# Side chains at a minibinder interface

The target is a cyclic nucleotide-binding domain-containing protein from a Chloroflexota bacterium.

Target sequence: MSPIAHAIMNSELFADLSPRQAQSLDRLAEHVRFKKGAVLFSAGEPAERLYVVLEGTVELRMPVPGWWGIDTPHQKMTTARPGQIVGWSALAEPCVYSLTAVASERASAARFEASGLRELMSADPELGNIVRARALSVVSRRLDALAEAMLAQRAVMASQAAAPAYA

Starting minibinder: MSSEEEFDLIARLHDALRRRVREATERIRRFLEGIERMSPEEKERESERIRRSAQSAIRALHFLQFLYPRLERRSRR

The two are predicted to dock like this:
């Protein structure tokens, strides 16, 4: 088993695949390297590629309105580490990146062309729906985090509305 | 609209999205359990329905995450 295939089978999106299914992904994967500061993709571009981070880290950034025009820092959303996925937008219509991805240090990744992934998932519906189930679990975790944040906000507001009582 | 009414609206939208995620996840589970009994045409149709449901959930999550920073600002005072 190649090092790239091993990393794919341990990745957050592909860990539930059989060895045969993982081989299909390994054949699609291209090993790519990035220098610190390299832009993997920018928000608003067609989402034609998905990446599994192999080494280093990739920072995901949301463009702040009014700051676009140069590749300056935007509000940071999250950091992807080895085994994590960047470019999820390649799997969801309209297939447009919603975030900018920048290598925050020297990095490497397994790169997948979105068209090849769509073909594989269509030809192997079991594989395709295992992958979608993993993606939905990521969405569910983010919904849990949002619910916790909403509850915390309401508690803060309730405590601020209460005034000390002095008779 | 009051802050409490705004929280209630966001909570209802969040609950609706969670229901969509659960429904798509359950449809996948049934697909995987029944896949050996499905024709190629049934697999294709059901997979397309699942795909549309899954991407709908992903798109809506981005919108909800955008709303949270605005709500936080209001609660600071």
């Amino acid at each position: 088993m190649s090092p790239i295939a091993h990393a794919i089978m341990n990745s957050e999106l592909f860990a539930d695949l059989s060895p045969r299914q993982a081989q299909s992904l390994d054949r699609l994967a291209e090993h790519v390297r990035f220098k610190k500061g390299a832009v993997l993709f920018s928000a608003g571009e067609p989402a034609e590629r998905l990446y599994v981070v192999l080494e280093g880290t990739v920072e995901l950034r949301m463009p702040v309105p009014g700051w676009w025009g140069i590749d300056t820092p935007h509000q940071k959303m999250t950091t992807a580490r080895p085994g994590q996925i960047v470019g999820w937008s390649a799997l969801a219509e309209p297939c447009v990146y919603s975030l900018t991805a920048v290598a925050s240090e020297r990095a490497s990744a397994a790169r997948f062309e979105a068209s090849g992934l769509r073909e594989l998932m269509s030809a192997d519906p079991e594989l395709g729906n295992i992958v979608r189930a993993r993606a939905l679990s990521v969405v569910s975790r983010r919904l849990d985090a949002l619910a916790e944040a909403m509850l915390a906000q309401r508690a803060v507001m309730a405590s601020q509305a209460a005034a000390p009582a002095y008779a | 609209m009051s802050s409490e009414e705004e929280f209630d609206l966001i909570a209802r939208l969040h609950d609706a999205l969670r229901r969509r995620v659960r429904e798509a996840t359950e449809r996948i589970r049934r697909f995987l359990e029944g896949i050996e009994r499905m024709s190629p045409e049934e697999k294709e149709r059901e997979s397309e329905r699942i795909r549309r449901s899954a991407q709908s959930a992903i798109r809506a999550l981005h919108f909800l995450q955008f709303l949270y920073p605005r709500l936080e600002r209001r609660s600071r005072r």

Every structure and every change in binding described here is predicted, not measured.

## Opposite the target's long helix

The first round swaps the binder's Leu71, which has no stable target contact. Modelled against the starting design, our reference, Leu71Gln loses affinity. The glutamine finds no partner either, so the contacts leave the loss unexplained.

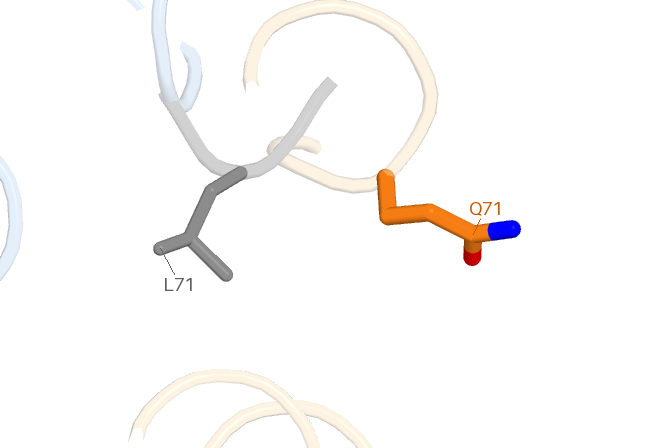
Leu71Gln, with the old side chain gray and the new one orange; target residues, blue in other close-ups, are too distant to appear. In every panel, a dashed line is a polar contact in that particular model; the description keeps to bonds found in a majority of the models.

Phe7Met replaces a ring lying against the target's Gln153, Arg154 and Met157. The predicted grip loosens. Methionine trades those partners for Met150, suggesting that a broad ring covers this surface better than a flexible chain.

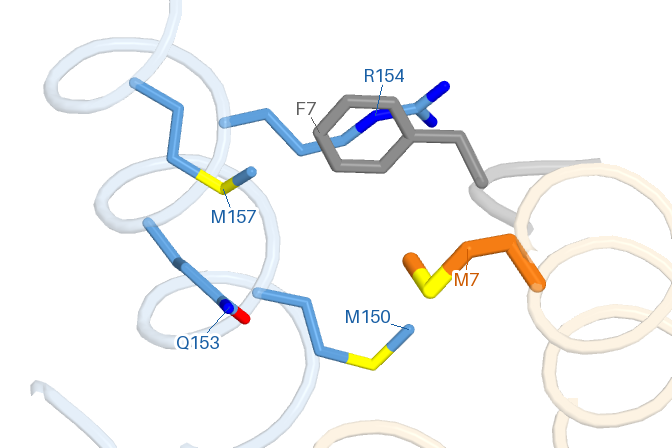
Phe7Met with target residues Met150, Gln153, Arg154 and Met157.

Ile58Thr alters a residue that just grazes the target's Val139. The computed effect is unfavorable. Threonine settles against Ala92, while the binder's Gln55 loses its contact there and its hydrogen bond to the target's Glu93 backbone. The smaller, polar side chain may fit this hydrophobic spot poorly.

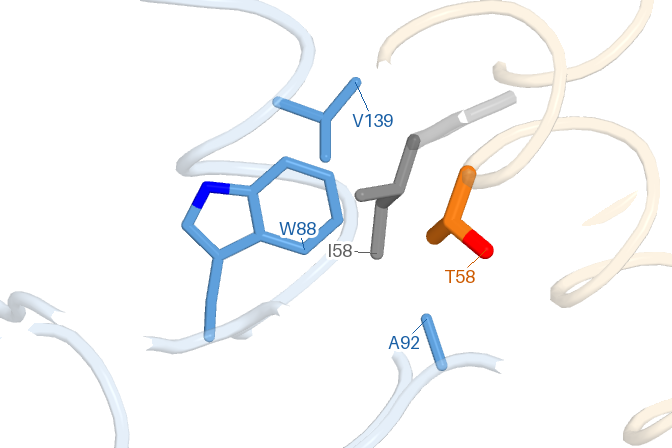
Ile58Thr with target residues Trp88, Ala92 and Val139.

Tyr68Phe removes the hydroxyl from a ring that only brushes the target's Leu146. The model gives a gain in affinity, making this the new reference. Phenylalanine nestles against Leu146, Ala149, Met150 and Gln153, probably because it can enter this largely nonpolar patch without burying a polar group.

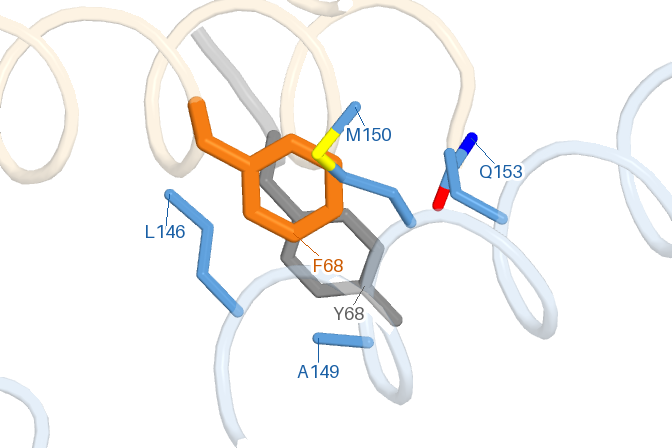
Tyr68Phe with target residues Leu146, Ala149, Met150 and Gln153.

## The binder's tail and first helix

Arg76Gln takes a charge from the binder's tail, where arginine lightly touches the target's Gln160. The predicted hold becomes much weaker. Glutamine has no lasting contact, and the pose shifts, pulling the binder's Phe7 and Ile10 off the target's Met150. So slight an original contact hardly explains this.

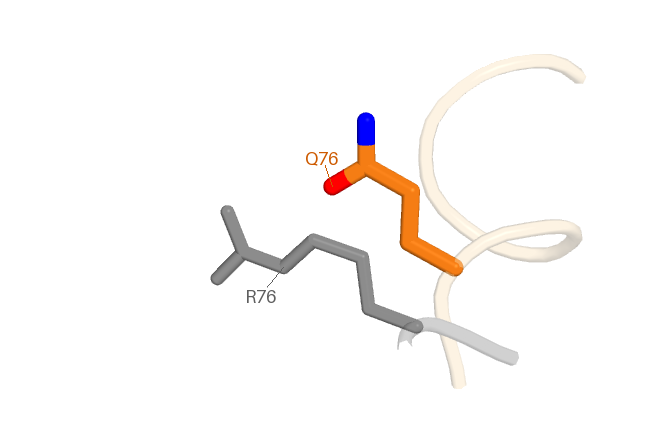
Arg76Gln, with the old binder overlaid on the new pose and no target residue close enough to draw.

Phe7Leu + His14Asn changes two anchors. Phe7 rests on the target's Met150, Arg154 and Met157, while His14 hydrogen-bonds to the Leu143 backbone and touches Leu143, Leu146 and Met150. The computed effect is strongly unfavorable, and no reliable pose emerges. Shrinking both may remove too much packing, but the blame cannot be divided.

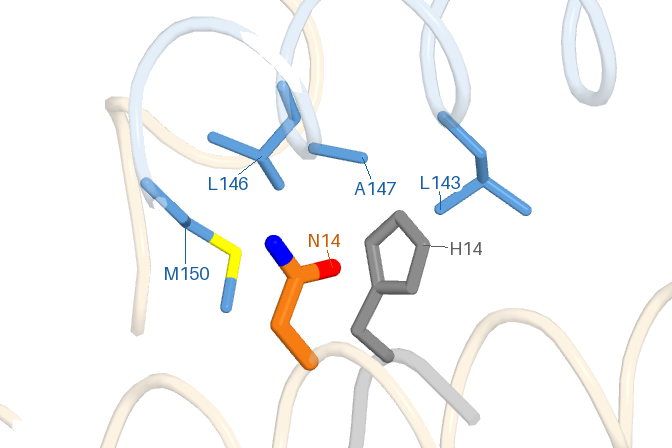
His14Asn overlaid on the earlier pose, with target residues Leu143, Leu146, Ala147 and Met150.

## The edges of the interface

In Phe66Ile + Leu71Phe, the old phenylalanine skims the target's Met62 and Trp67, and the leucine skims Gln153. Predicted affinity is about unchanged, so the reference stays. Ile66 now meets the target's Met62 and Phe71 meets Met157, but hydrogen bonds to the Glu93 and Pro94 backbone disappear, perhaps offsetting the new packing.

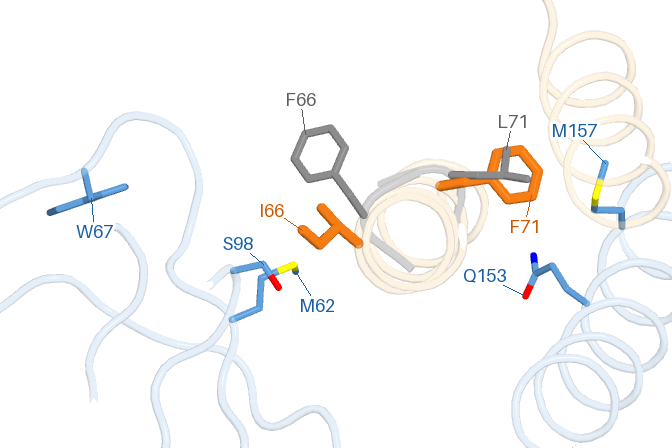
Phe66Ile + Leu71Phe with target residues Met62, Trp67, Ser98, Gln153 and Met157.

Phe31Asn replaces a ring resting on the target's Pro125 and Asn129. The modelled grip loosens sharply, with no dependable pose left to inspect. A small polar amide probably cannot replace the ring's broad nonpolar surface.

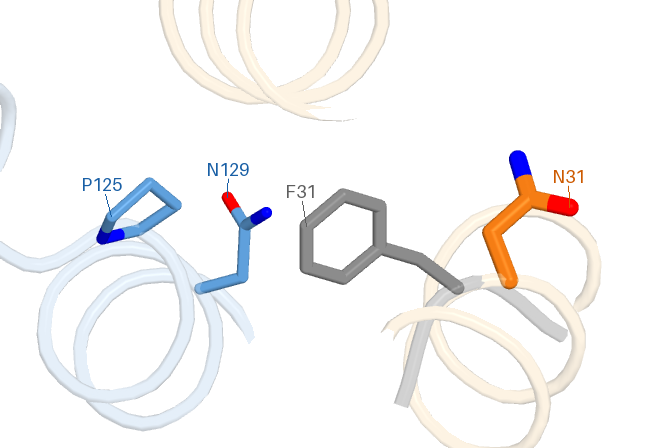
Phe31Asn overlaid on the earlier pose, with target residues Pro125 and Asn129.

## Arginines and the target's loops

Arg18Asn changes a residue that leans on the target's Leu143 and forms a salt bridge with Asp144. The predicted effect is very unfavorable. Asparagine scarcely reaches Leu143 and the bridge is gone, so both length and charge seem to matter.

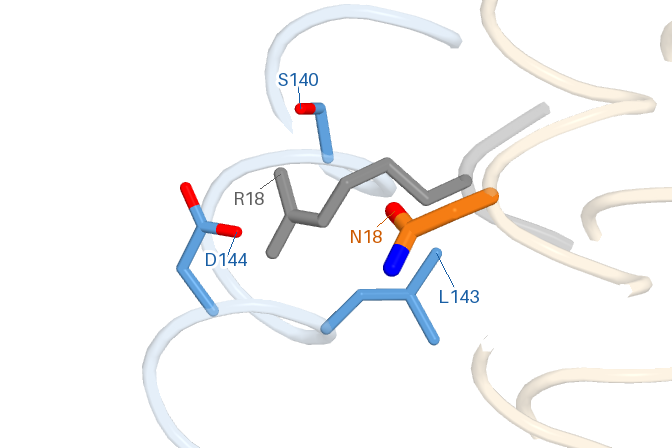
Arg18Asn with target residues Ser140, Leu143 and Asp144.

Arg73Glu reverses the charge of a side chain lying against the target's Thr72. The model returns a large loss in affinity. Glutamate keeps no firm contact, and the pose shifts much as it does with Arg76Gln. Positive charge near the binder's tail may help, though no lost salt bridge accounts for it.

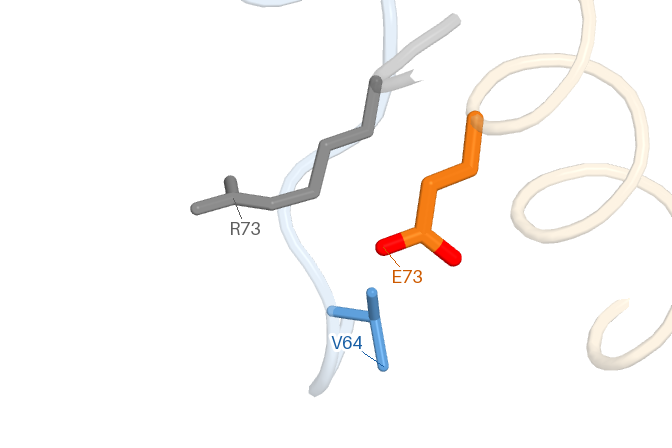
Arg73Glu, with the old binder overlaid on the new pose, near the target's Val64.

Next comes Gln55Ser + Phe66Ile. Gln55 touches the target's Ala92 and hydrogen-bonds to the backbone of Ala92 and Glu93, while Phe66 grazes Met62 and Trp67. The predicted grip holds about steady, and the reference is kept. Serine preserves the Ala92 packing and the Glu93 bond, so a short polar residue appears sufficient. Ile66 has no stable partner.

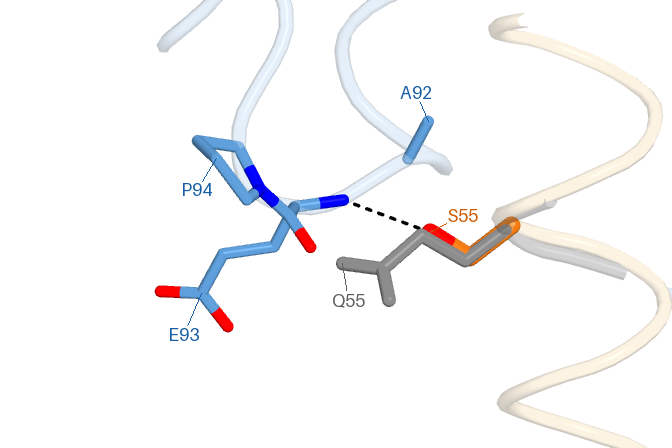
Gln55Ser with target residues Ala92, Glu93 and Pro94.

## Along the binder's second helix

Leu61Lys puts a charge where leucine fits against the target's Val139, Arg142 and Leu143. Computed binding suffers badly. The pose shifts, and lysine keeps Val139 and Arg142 but loses Leu143. A positive group is probably unwelcome among hydrophobic residues and beside an arginine.

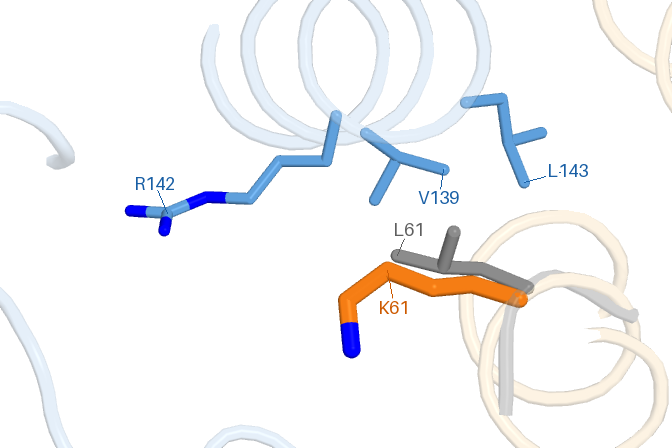
Leu61Lys with target residues Val139, Arg142 and Leu143.

Pro69Ala replaces a proline that sits against the target's Met62. Predicted affinity rises, and the variant becomes the reference. Alanine touches both Met62 and Pro65, and the binder's Arg73 picks up the target's Val64. Alanine restores the backbone NH that proline lacks, which may steady the helix against this loop.

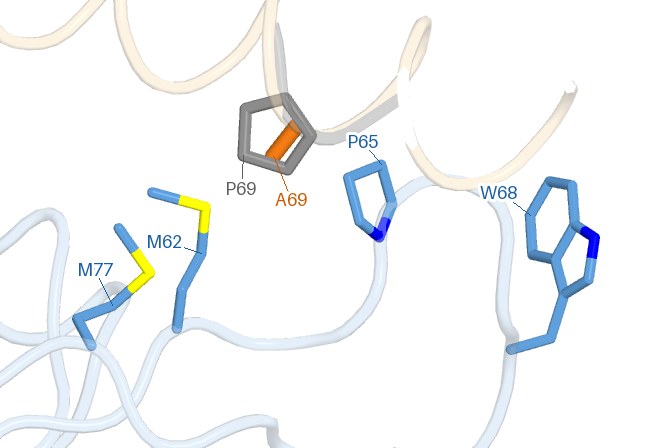
Pro69Ala with target residues Met62, Pro65, Trp68 and Met77.

## Around the target's Leu143 and Leu136

Leu17Tyr enlarges a side chain packed against the target's Leu143. The modelled grip slackens. Tyrosine makes only glancing contact, and the binder's Arg18 loses Leu143 too, suggesting that the bulky ring disturbs a snug fit.

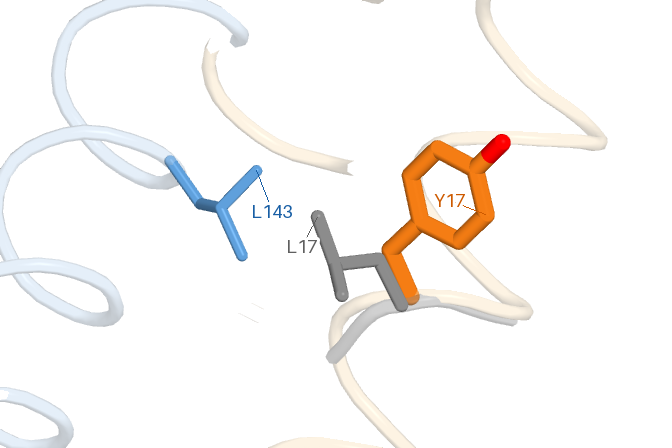
Leu17Tyr with the target's Leu143.

His14Phe swaps out the histidine that bonds to the target's Leu143 backbone and lies against Leu143, Leu146 and Met150. The predicted effect is unfavorable. Phenylalanine retains that packing and adds Ala147, but cannot make the hydrogen bond. Extra nonpolar contact apparently does not repay the lost polar one.

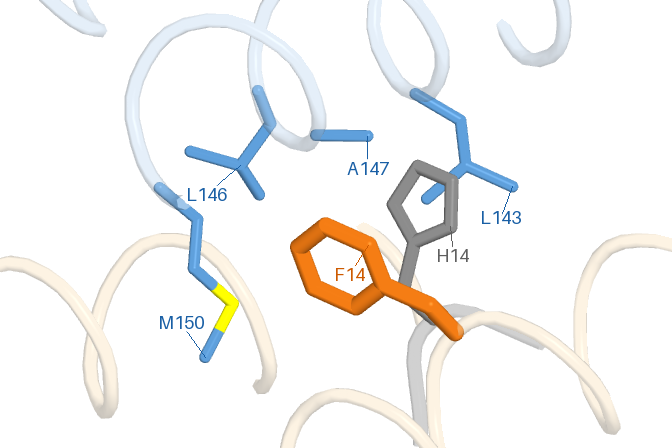
His14Phe with target residues Leu143, Leu146, Ala147 and Met150.

Ala54Val adds bulk where alanine touches the target's Arg132. Computed affinity is essentially unchanged, and the reference stands. Valine also reaches Leu136, so there seems to be room here but little to gain by filling it.

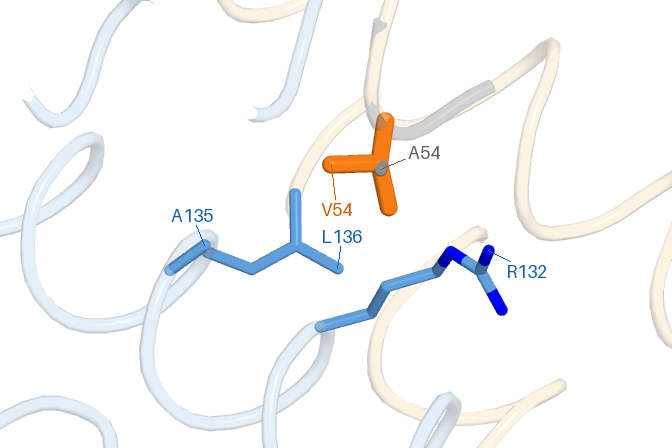
Ala54Val with target residues Arg132, Ala135 and Leu136.

## Hydrogen bonds to the target's backbone

His14Asn + Gln55Ser shortens two polar residues: His14, bonded to the target's Leu143 backbone amid Leu143, Leu146 and Met150, and Gln55, bonded to the backbone of Ala92 and Glu93. The predicted grip tightens, and the pair is carried forward.

The pose shifts. Asn14 hydrogen-bonds to the target's Met150 backbone and to Gln153, and packs against Met150 and Arg154, while Ser55 keeps the Glu93 bond. The binder's Phe7 slides toward the target's Ala161, and its Asp15 pairs with Arg154. That bridge also appears with Arg76Gln and Arg73Glu, so it is no guarantee of a gain. Neither swap is tested alone, and His14Asn fares badly alongside Phe7Leu, so its value probably depends on context.

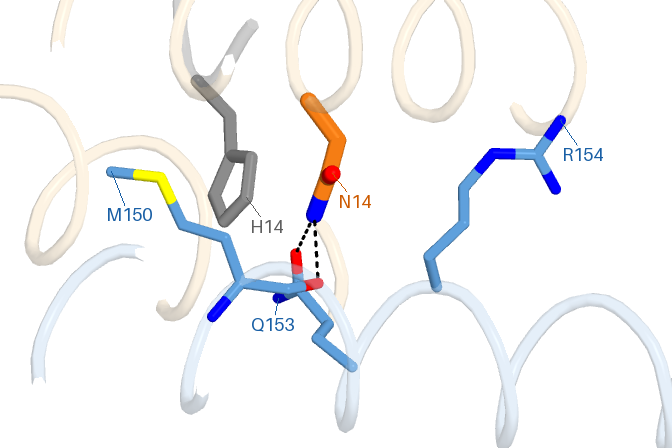
His14Asn, with the old binder overlaid on the new pose, beside target residues Met150, Gln153 and Arg154.

## What this target wants

The best design carries His14Asn + Gln55Ser + Tyr68Phe + Pro69Ala. It is predicted to bind far better than the start, with a confidently modelled interface.

Final sequence: MSSEEEFDLIARLNDALRRRVREATERIRRFLEGIERMSPEEKERESERIRRSASSAIRALHFLQFLFARLERRSRR

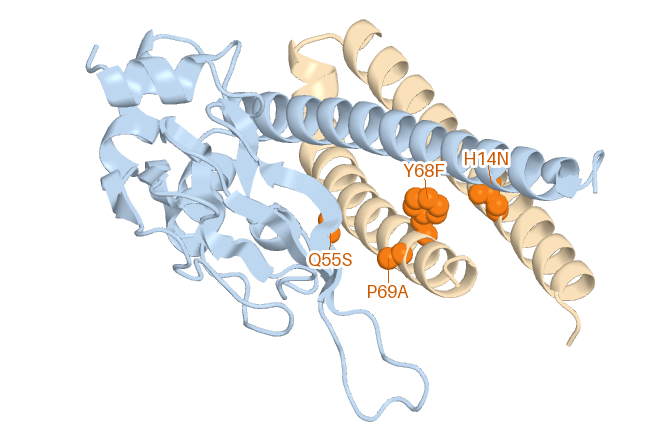
The final complex, with the target pale blue, the binder pale orange and side chains that differ from the start as orange spheres.

The predictions favor nonpolar cover for the target's long helix. In the final pose, the binder's Phe31 meets the target's Leu136, Leu61 meets Val139 and Leu143, Leu17 and Phe68 meet Met150, and Phe7 meets Met157. They favor phenylalanine at binder positions 7, 31 and 68, aliphatic side chains at 17, 58 and 61, and alanine over proline at 69.

Binder positions 14 and 55 appear to want hydrogen-bonding side chains, with asparagine and serine favored as a pair. Arginine is preferred at 18, 73 and 76, although Arg18 ends up packing against the target's Ala147, Met150 and Leu151 without its original salt bridge.

The models argue against polar or charged swaps at binder positions 31, 58, 61 and 71, tyrosine at 17, phenylalanine at 14, and giving up the ring at 7. Extra contact alone, as at 54, need not improve predicted binding.